The target is an Imm40 family immunity protein from Acinetobacter, possibly just one domain of it: MEINSTYSEFIKDKGVSLSLINPGSNEFALYFDDAMSALELLKIEKAIILGGDVLVDKNDELMYTYQQWGGEYAYLNWYFECNNNDLTQCYLESYNWTKEKLNEIKRIIDQFKAISLIVFVVKSS

The starting nanobody, numbered sequentially along the chain, is: QVQLQESGGGLVQAGGSLRLSCAASGSISSDYLLTWYRQAPGKQREWVATMISGGLLLYASSVEGRFTLSRDNAKNTVYLQMNSLKPEDTAVYYCNLDQNGQQYWGQGTQVTVSS

Co-folded model of the target and the binder:
């Protein structure tokens, strides 16, 4: 029997499935505070985070930011690519990059007083 | 070389409380996950709660608000305080330590909640 990672158990328990707004998706979106917690799980589990995206919860409906916000805030997704041959540094680099992006996103969320969710794209092992 | 031993299980009435202990012997890393799982007969193992090194505490939705993790560093022991227990909480509870690419499991402690 395969033992799921704690991250996998956490997103299944706390996350919102994206299948309704993106048919065929197996992804889960996490409310921002849960996303910050999940980031710490990913660090300890040494996962490489390839990127992510931001959604907003408006009236119990998930929407992409371009549907709600214009200009420089319409597209808040980010990407990470490891340029280091030391794989133990790839997960730390992805963690640090993602944390920086989430901090930037937090400032935007506070400016708009939004309820936002985060989707992480995690490299499969 | 870490050994984990759970204790504190038992029989309790619904609405009651128990405190489980997970005592670790051996060296614990500065970076670790300590997770409680539970398994009832005929069911899949279920995630209950996780302590992340540095003090972050995570709880499954089914137990949040009723269960609390804590740690006694002097005894190298993590506790799961279980309040407002329900018959649905009946299971064998296991602790798991994940550090340095290795997982360690205790043998489990039985919790039985009668109605």
């Amino acid at each position: 029997m395969e033992i799921n990672s704690t991250y996998s158990e956490f997103i299944k328990d706390k996350g919102v499935s994206l299948s309704l707004i993106n048919p065929g998706s197996n992804e889960f979106a996490l409310y921002f505070d849960d996303a910050m917690s999940a980031l710490e799980l990913l660090k300890i589990e040494k996962a490489i985070i390839l990127g992510g995206d931001v959604l907003v919860d408006k009236n119990d409906e998930l929407m992409y930011t371009y549907q709600q916000w214009g200009g420089e805030y319409a597209y808040l997704n980010w990407y990470f690519e490891c340029n280091n041959n030391d794989l133990t540094q790839c997960y730390l680099e992805s963690y640090n990059w993602t944390k920086e992006k989430l901090n930037e996103i937090k400032r935007i969320i506070d400016q708009f007083k939004a309820i936002s969710l985060i989707v992480f794209v995690v490299k499969s092992s | 070389q870490v050994q984990l031993q759970e204790s504190g299980g038992g029989l309790v009435q619904a609405g009651g409380s128990l405190r489980l202990s997970c005592a670790a012997s051996g060296s614990i890393s500065s970076d670790y996950l300590l997770t409680w799982y539970r398994q009832a007969p005929g069911k899949q193992r279920e995630w209950v709660a996780t302590m992340i090194s540095g003090g972050l505490l995570l709880y499954a939705s089914s137990v949040e608000g009723r269960f609390t993790l804590s740690r006694d560093n002097a005894k190298n022991t993590v506790y799961l305080q279980m309040n407002s227990l329900k018959p649905e909480d009946t299971a064998v509870y296991y602790c798991n330590l994940d550090q340095n690419g290795q997982q360690y499991w205790g043998q489990g402690t039985q919790v039985t909640v009668s109605s």

All structures and binding effects here are computed, and none has been measured.

## Round 1: L33E

The L33E change seems to hurt predicted binding badly. L33, in the binder's CDR1, rests against the target's L41, I44 and E45, and with glutamate there the model cannot settle on a pose. The likely problem is a negative charge placed against two hydrophobic side chains and next to another acid.

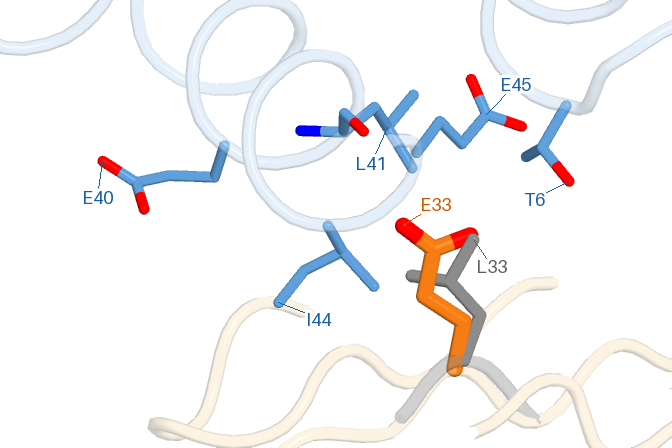
L33E laid onto the earlier pose near target T6, E40, L41, I44 and E45, with the old side chain gray, the new one orange and the target's residues blue. In every panel, a dashed line is a polar contact in that particular model; a bond that most other predictions lack is treated as absent in the text.

## Round 2: L33M

For L33M, the predicted call is reduced binding. Methionine keeps the target's E45 and reaches T6, but lets go of L41 and I44. Binder Y37 gains a hydrogen bond to T6, while binder D31 loses I44. Hydrophobicity alone appears insufficient, and leucine's branched shape may matter.

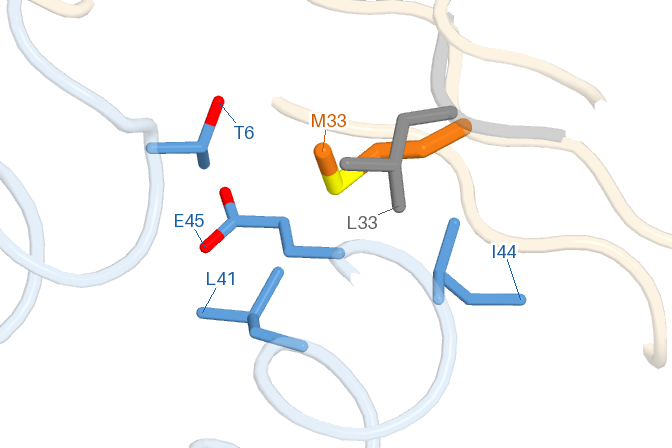
L33M with target T6, L41, I44 and E45.

## Round 3: Y59F

Given Y59F, the binder is expected to bind about as well as before. This CDR2 residue hydrogen-bonds to the target's K14 through its backbone, so the bond survives removal of the hydroxyl. Binder R45 also picks up the target's M1, to no evident benefit. The starting design remains the running best.

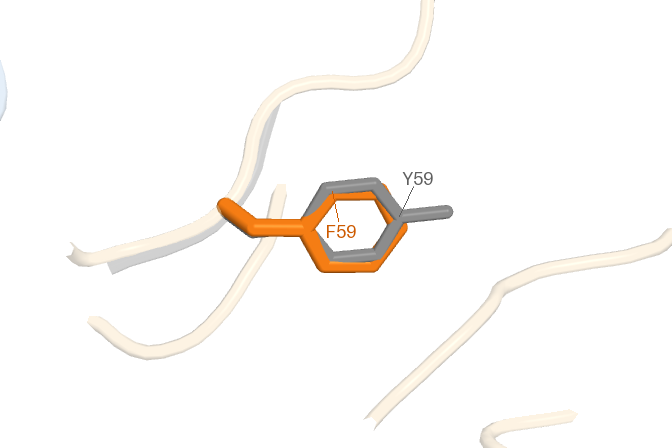
Y59F, with no target residue close enough to draw.

## Round 4: T50L

For the T50L variant, predicted affinity declines. In CDR2, threonine sits against the target's T6, whereas leucine meets L41. Binder Y37 and the W47 backbone gain hydrogen bonds to target T6 and E9, and binder L58 reaches S37. However, binder D31, L33 and W47 lose I44, E45 and D13, respectively. The larger side chain probably unsettles the surrounding fit.

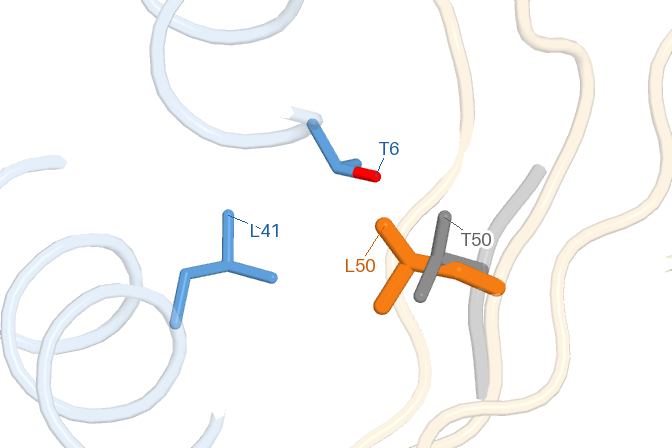
T50L with target T6 and L41.

## Round 5: L33Y

With L33Y, the complex is expected to form much less readily. Tyrosine keeps the target's L41, I44 and E45, adds T6 and even hydrogen-bonds to E45. But the pose shifts, separating binder D31 from I44 and binder L56 from E40. The ring seems to fit only at its neighbors' expense.

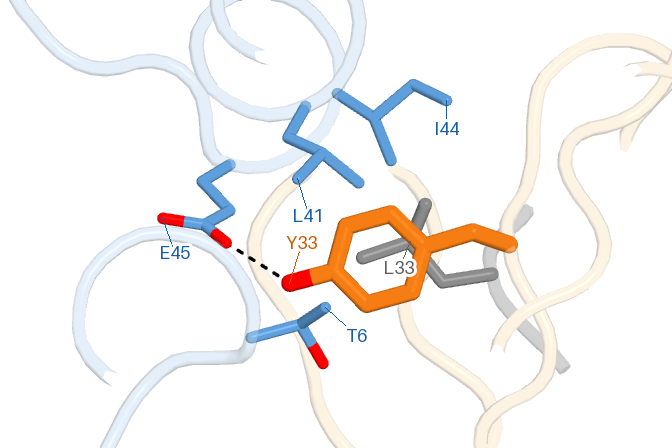
L33Y with target T6, L41, I44 and E45.

## Round 6: Y32W + L33Y

Y32W + L33Y takes predicted binding down against the running best. Binder position 32 only grazes the target's I44 with either ring. Y33 holds I44 and E45 but lacks leucine's contact with L41, and binder W105 gains the target's I3. The drop is smaller than with L33Y alone, for reasons the contacts leave unclear.

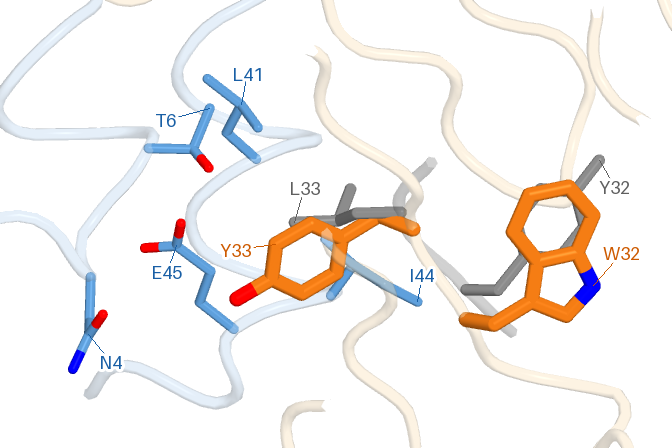
Y32W + L33Y with target N4, T6, L41, I44 and E45.

## Round 7: L56M

The L56M change seems to do little to predicted binding. Both residues lie against the target's S37 and E40, suggesting that this CDR2 position accepts a more flexible side chain of similar size. The change is not kept.

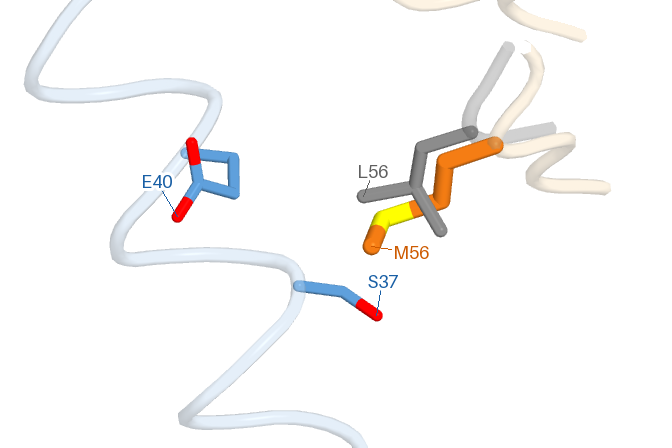
L56M with target S37 and E40.

## Round 8: D31S

D31S comes back with a prediction of sharply reduced binding. The CDR1 aspartate leans on the target's I44, and the serine variant has no reliable pose. Serine is both smaller and uncharged, so lost reach or lost charge could be responsible, though that modest contact hardly explains so large a drop.

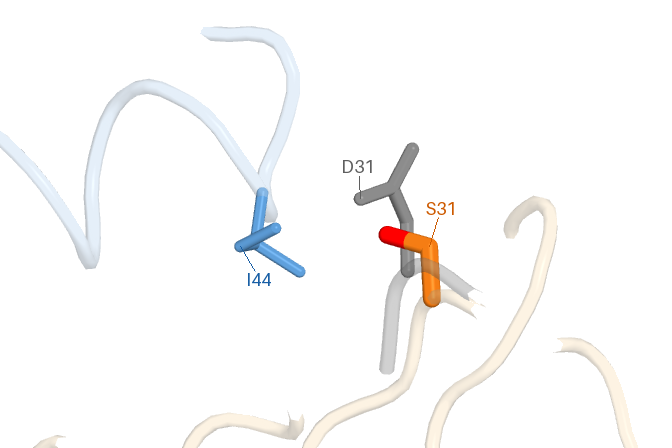
D31S laid onto the earlier pose beside target I44.

## Round 9: I52V + L56F

Given I52V + L56F in CDR2, the binder is predicted to bind worse. I52 fits against the target's E40 and L41, but the shorter valine only brushes L41 and I44. F56 keeps E40 and loses S37. Elsewhere, binder D31 leaves I44 and binder W105 gains I3. Looser packing along this target helix is a plausible cause, and either change could be to blame.

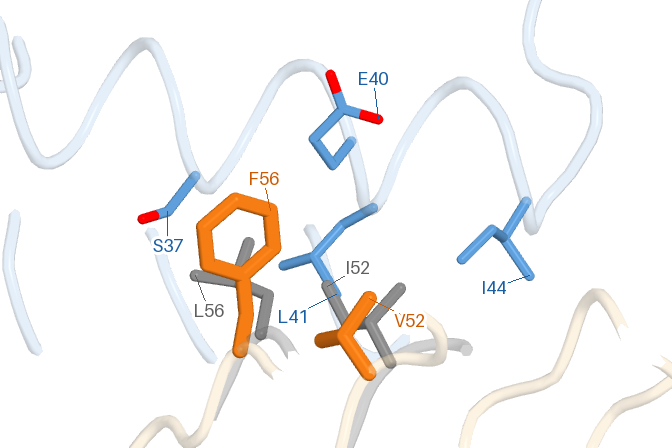
I52V + L56F with target S37, E40, L41 and I44.

## Round 10: D31E + G54D

For the D31E + G54D variant, predicted affinity improves. Glutamate is a carbon longer than aspartate, and E31 trades the contact with the target's I44 for a salt bridge to K43. In CDR2, G54 had no steady contact, while D54 lands near the target's E40, normally an unfavorable pairing of like charges.

The salt bridge is the more obvious explanation, but neither change is tested alone. Both carry forward as the new running best.

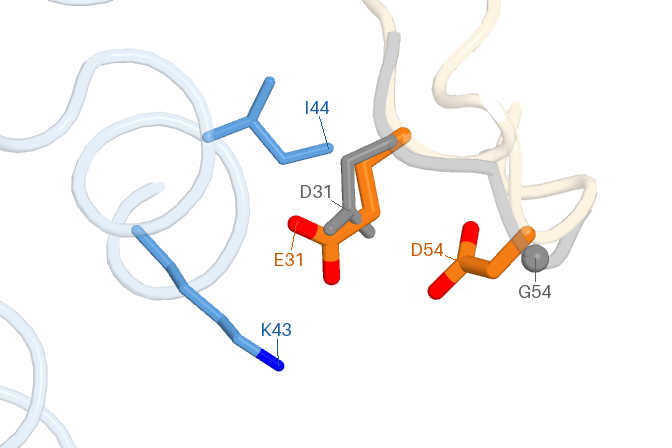
D31E + G54D with target K43 and I44.

## Round 11: N100D

With N100D, the complex should form about as readily, going by the model. This CDR3 asparagine has no lasting contact, and aspartate only skims the target's K46. The opposite charges probably meet too loosely to matter, and N100 stays.

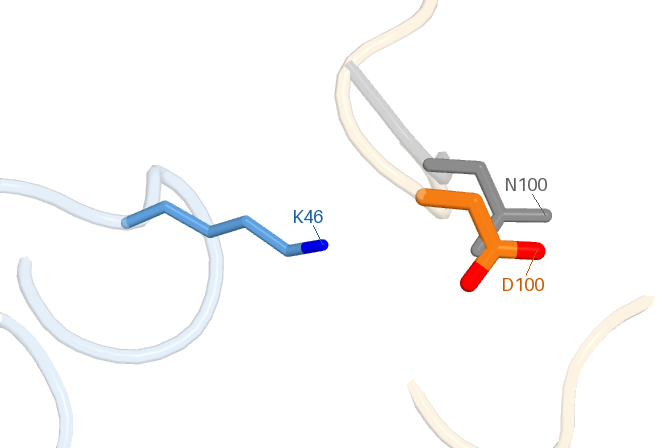
N100D with target K46.

## Round 12: Q102E

Q102E leaves predicted binding roughly flat against the running best. Neither side chain at this CDR3 position stays in touch with the target, so the added charge has no apparent partner. It is not carried forward.

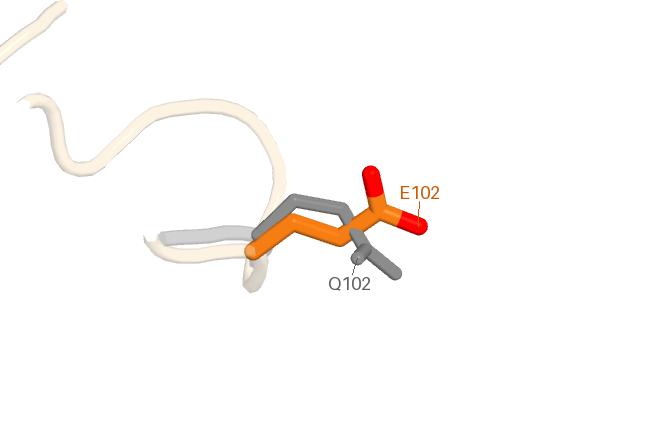
Q102E, with no target residue near enough to show.

## Round 13: T35Q

The T35Q change seems to make little difference to predicted binding. The CDR1 threonine already hydrogen-bonds to the target's T6. Glutamine preserves that bond and adds some packing against T6, while binder E31 picks up I44. These extras bring no clear gain, so T35 stays.

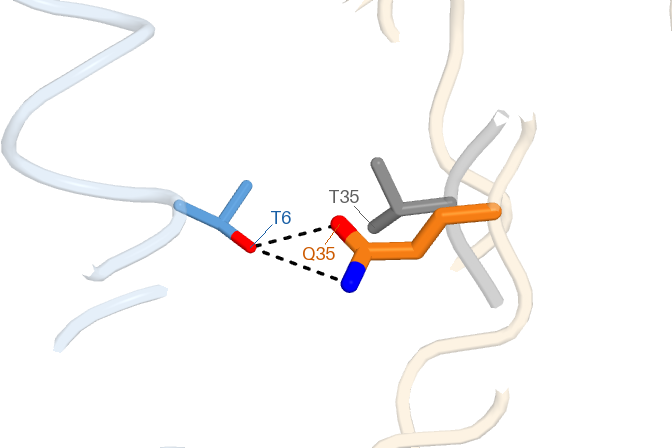
T35Q with target T6.

## Round 14: Y32M

For Y32M, the prediction is essentially unchanged binding. Like tyrosine, methionine makes only glancing contact with the target's I44, so the ring at this CDR1 position appears to contribute little. The running best is unchanged.

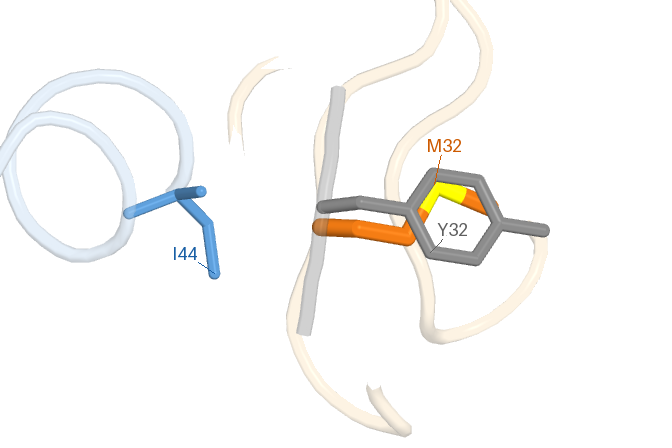
Y32M with target I44.

## Round 15: T50S + Y59K

Given T50S + Y59K, the binder is expected to bind far worse. T50 had been against the target's T6 and Y59's backbone bonded to K14, but the variant yields no dependable pose. Serine removes a methyl group that may help seat T6, and lysine puts a positive charge near K14. Either could contribute.

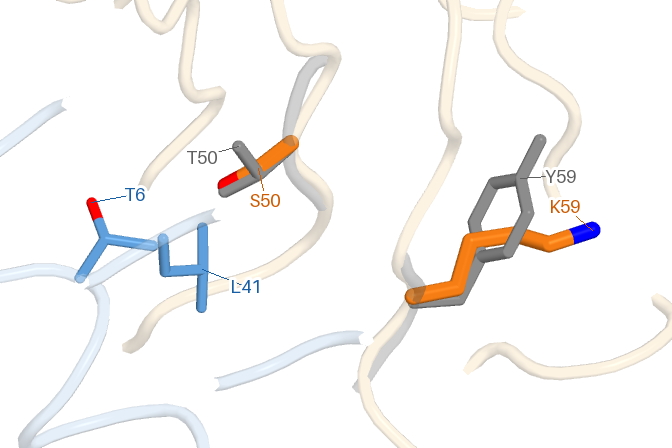
T50S + Y59K laid onto the earlier pose near target T6 and L41.

## Round 16: L58M + Y59R

For the L58M + Y59R variant, predicted affinity falls. In CDR2, M58 keeps leucine's contacts with the target's F10 and L41 and adds S37, while R59 keeps the backbone bond to K14. The contacts don't explain the decline. A positive charge near K14 is a suspect again, but so is the loss of leucine's shape.

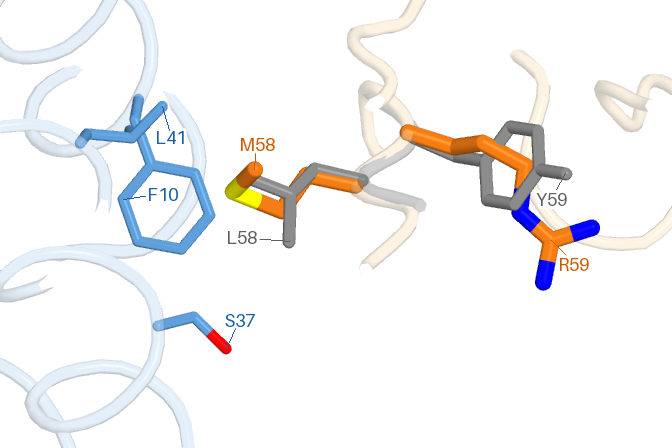
L58M + Y59R with target F10, S37 and L41.

## Round 17: L33F

With L33F, the complex is predicted to form far less readily. Phenylalanine retains the target's L41, I44 and E45 and adds T6, but the pose shifts. Binder D54 moves away from the target's E40, which does not rescue it. The resemblance to L33Y suggests that the trouble there was the ring's bulk more than its hydroxyl.

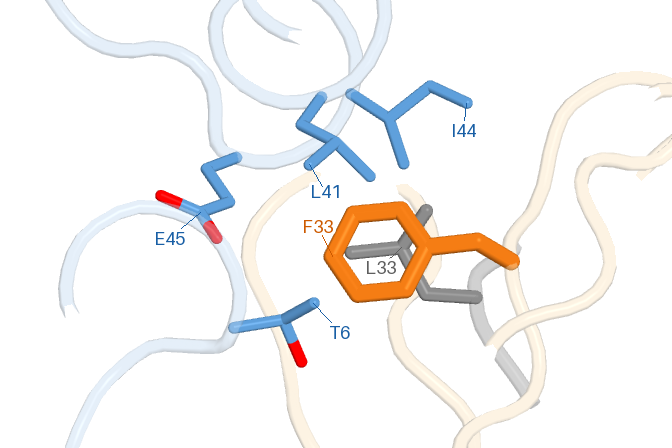
L33F with target T6, L41, I44 and E45.

## Round 18: D98Y

D98Y sends predicted binding up against the running best. The CDR3 aspartate sat close to the target's E45, acid beside acid. Tyrosine removes that charge and lies against I44 and E45, and binder E31 regains I44. Relief of repulsion and added packing probably both help. Y98 joins the running best.

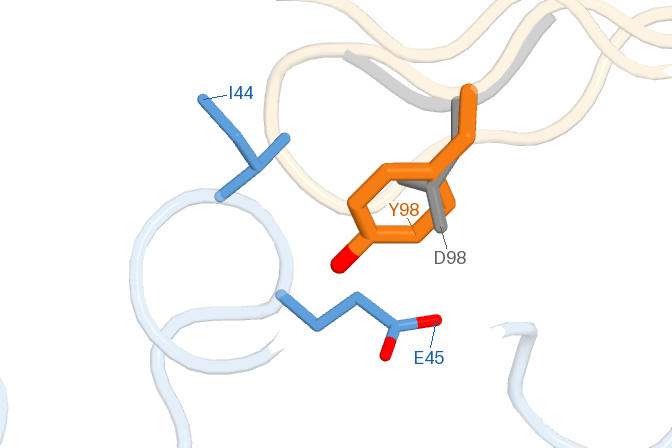
D98Y with target I44 and E45.

## Round 19: E31W + N96K

The E31W + N96K pair seems to hurt predicted binding. W31 contacts the target's I44 just as glutamate did. In CDR3, N96 had no steady contact and K96 only grazes the target's T6, while binder I52 gains I44. The contacts show no clear cause. Losing the acid near the target's K43 or adding an unpaired lysine could each be costly, and neither change is kept.

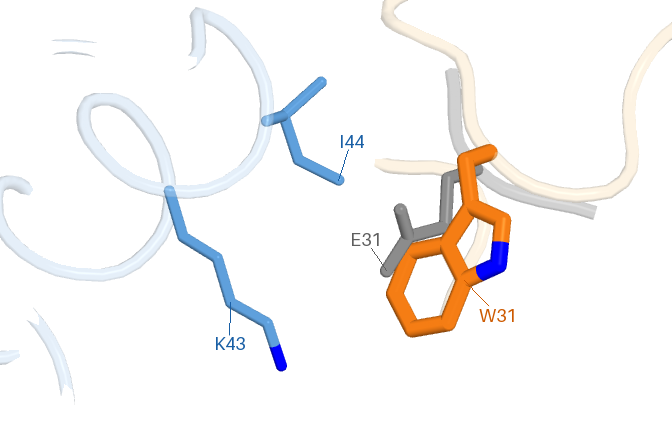
E31W with target K43 and I44.

## What this target wants

The best design overall carries D31E + G54D + D98Y and is predicted to bind better than the start, with a confidently modelled interface: QVQLQESGGGLVQAGGSLRLSCAASGSISSEYLLTWYRQAPGKQREWVATMISDGLLLYASSVEGRFTLSRDNAKNTVYLQMNSLKPEDTAVYYCNLYQNGQQYWGQGTQVTVSS

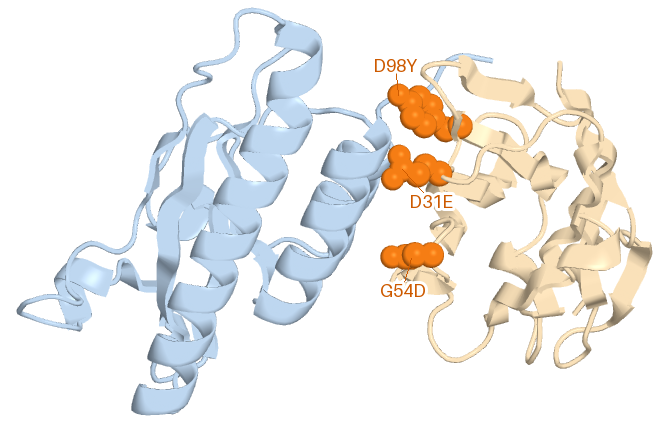
The final complex, with the target pale blue, the binder pale orange and the side chains that differ from the start as orange spheres.

The predictions favor closely fitted hydrophobic side chains along the target helix running from S37 to E45. Binder L33 is central, contacting L41, I44 and E45 as well as T6, and leucine beats every replacement tried. Next to it, tyrosine at 98 covers I44 and E45 and is preferred to an acid. Binder I52, L56 and L58 continue the packing over E40, L41, S37 and F10. Methionine is tolerated at 56, while 52 and 58 are changed only in pairs that fare worse.

At binder position 31, the predictions favor an acid. E31 rests on I44 in the final model, so its earlier salt bridge to K43 may not be a fixed feature. D54 arrives with it and still sits near E40, with no demonstrated benefit of its own.

On the target's T6 to K14 helix, threonine is the favored residue at binder position 50. Binder Y59 bonds to K14 through its backbone, and phenylalanine serves about equally well. The framework contributes too, although these positions are never varied: W47 lies against target E9, F10 and D13, S61 hydrogen-bonds to D13, and E64 forms a salt bridge with K14. Binder Y37, R45 and W105 meet the target's N-terminus.

The predictions argue against an acid or aromatic ring at 33, serine at 31 and leucine at 50, and less certainly against a positive charge at 59. Acids added at the loosely engaged positions 100 and 102 gain nothing, and extra contacts are no help when they come with a displaced pose.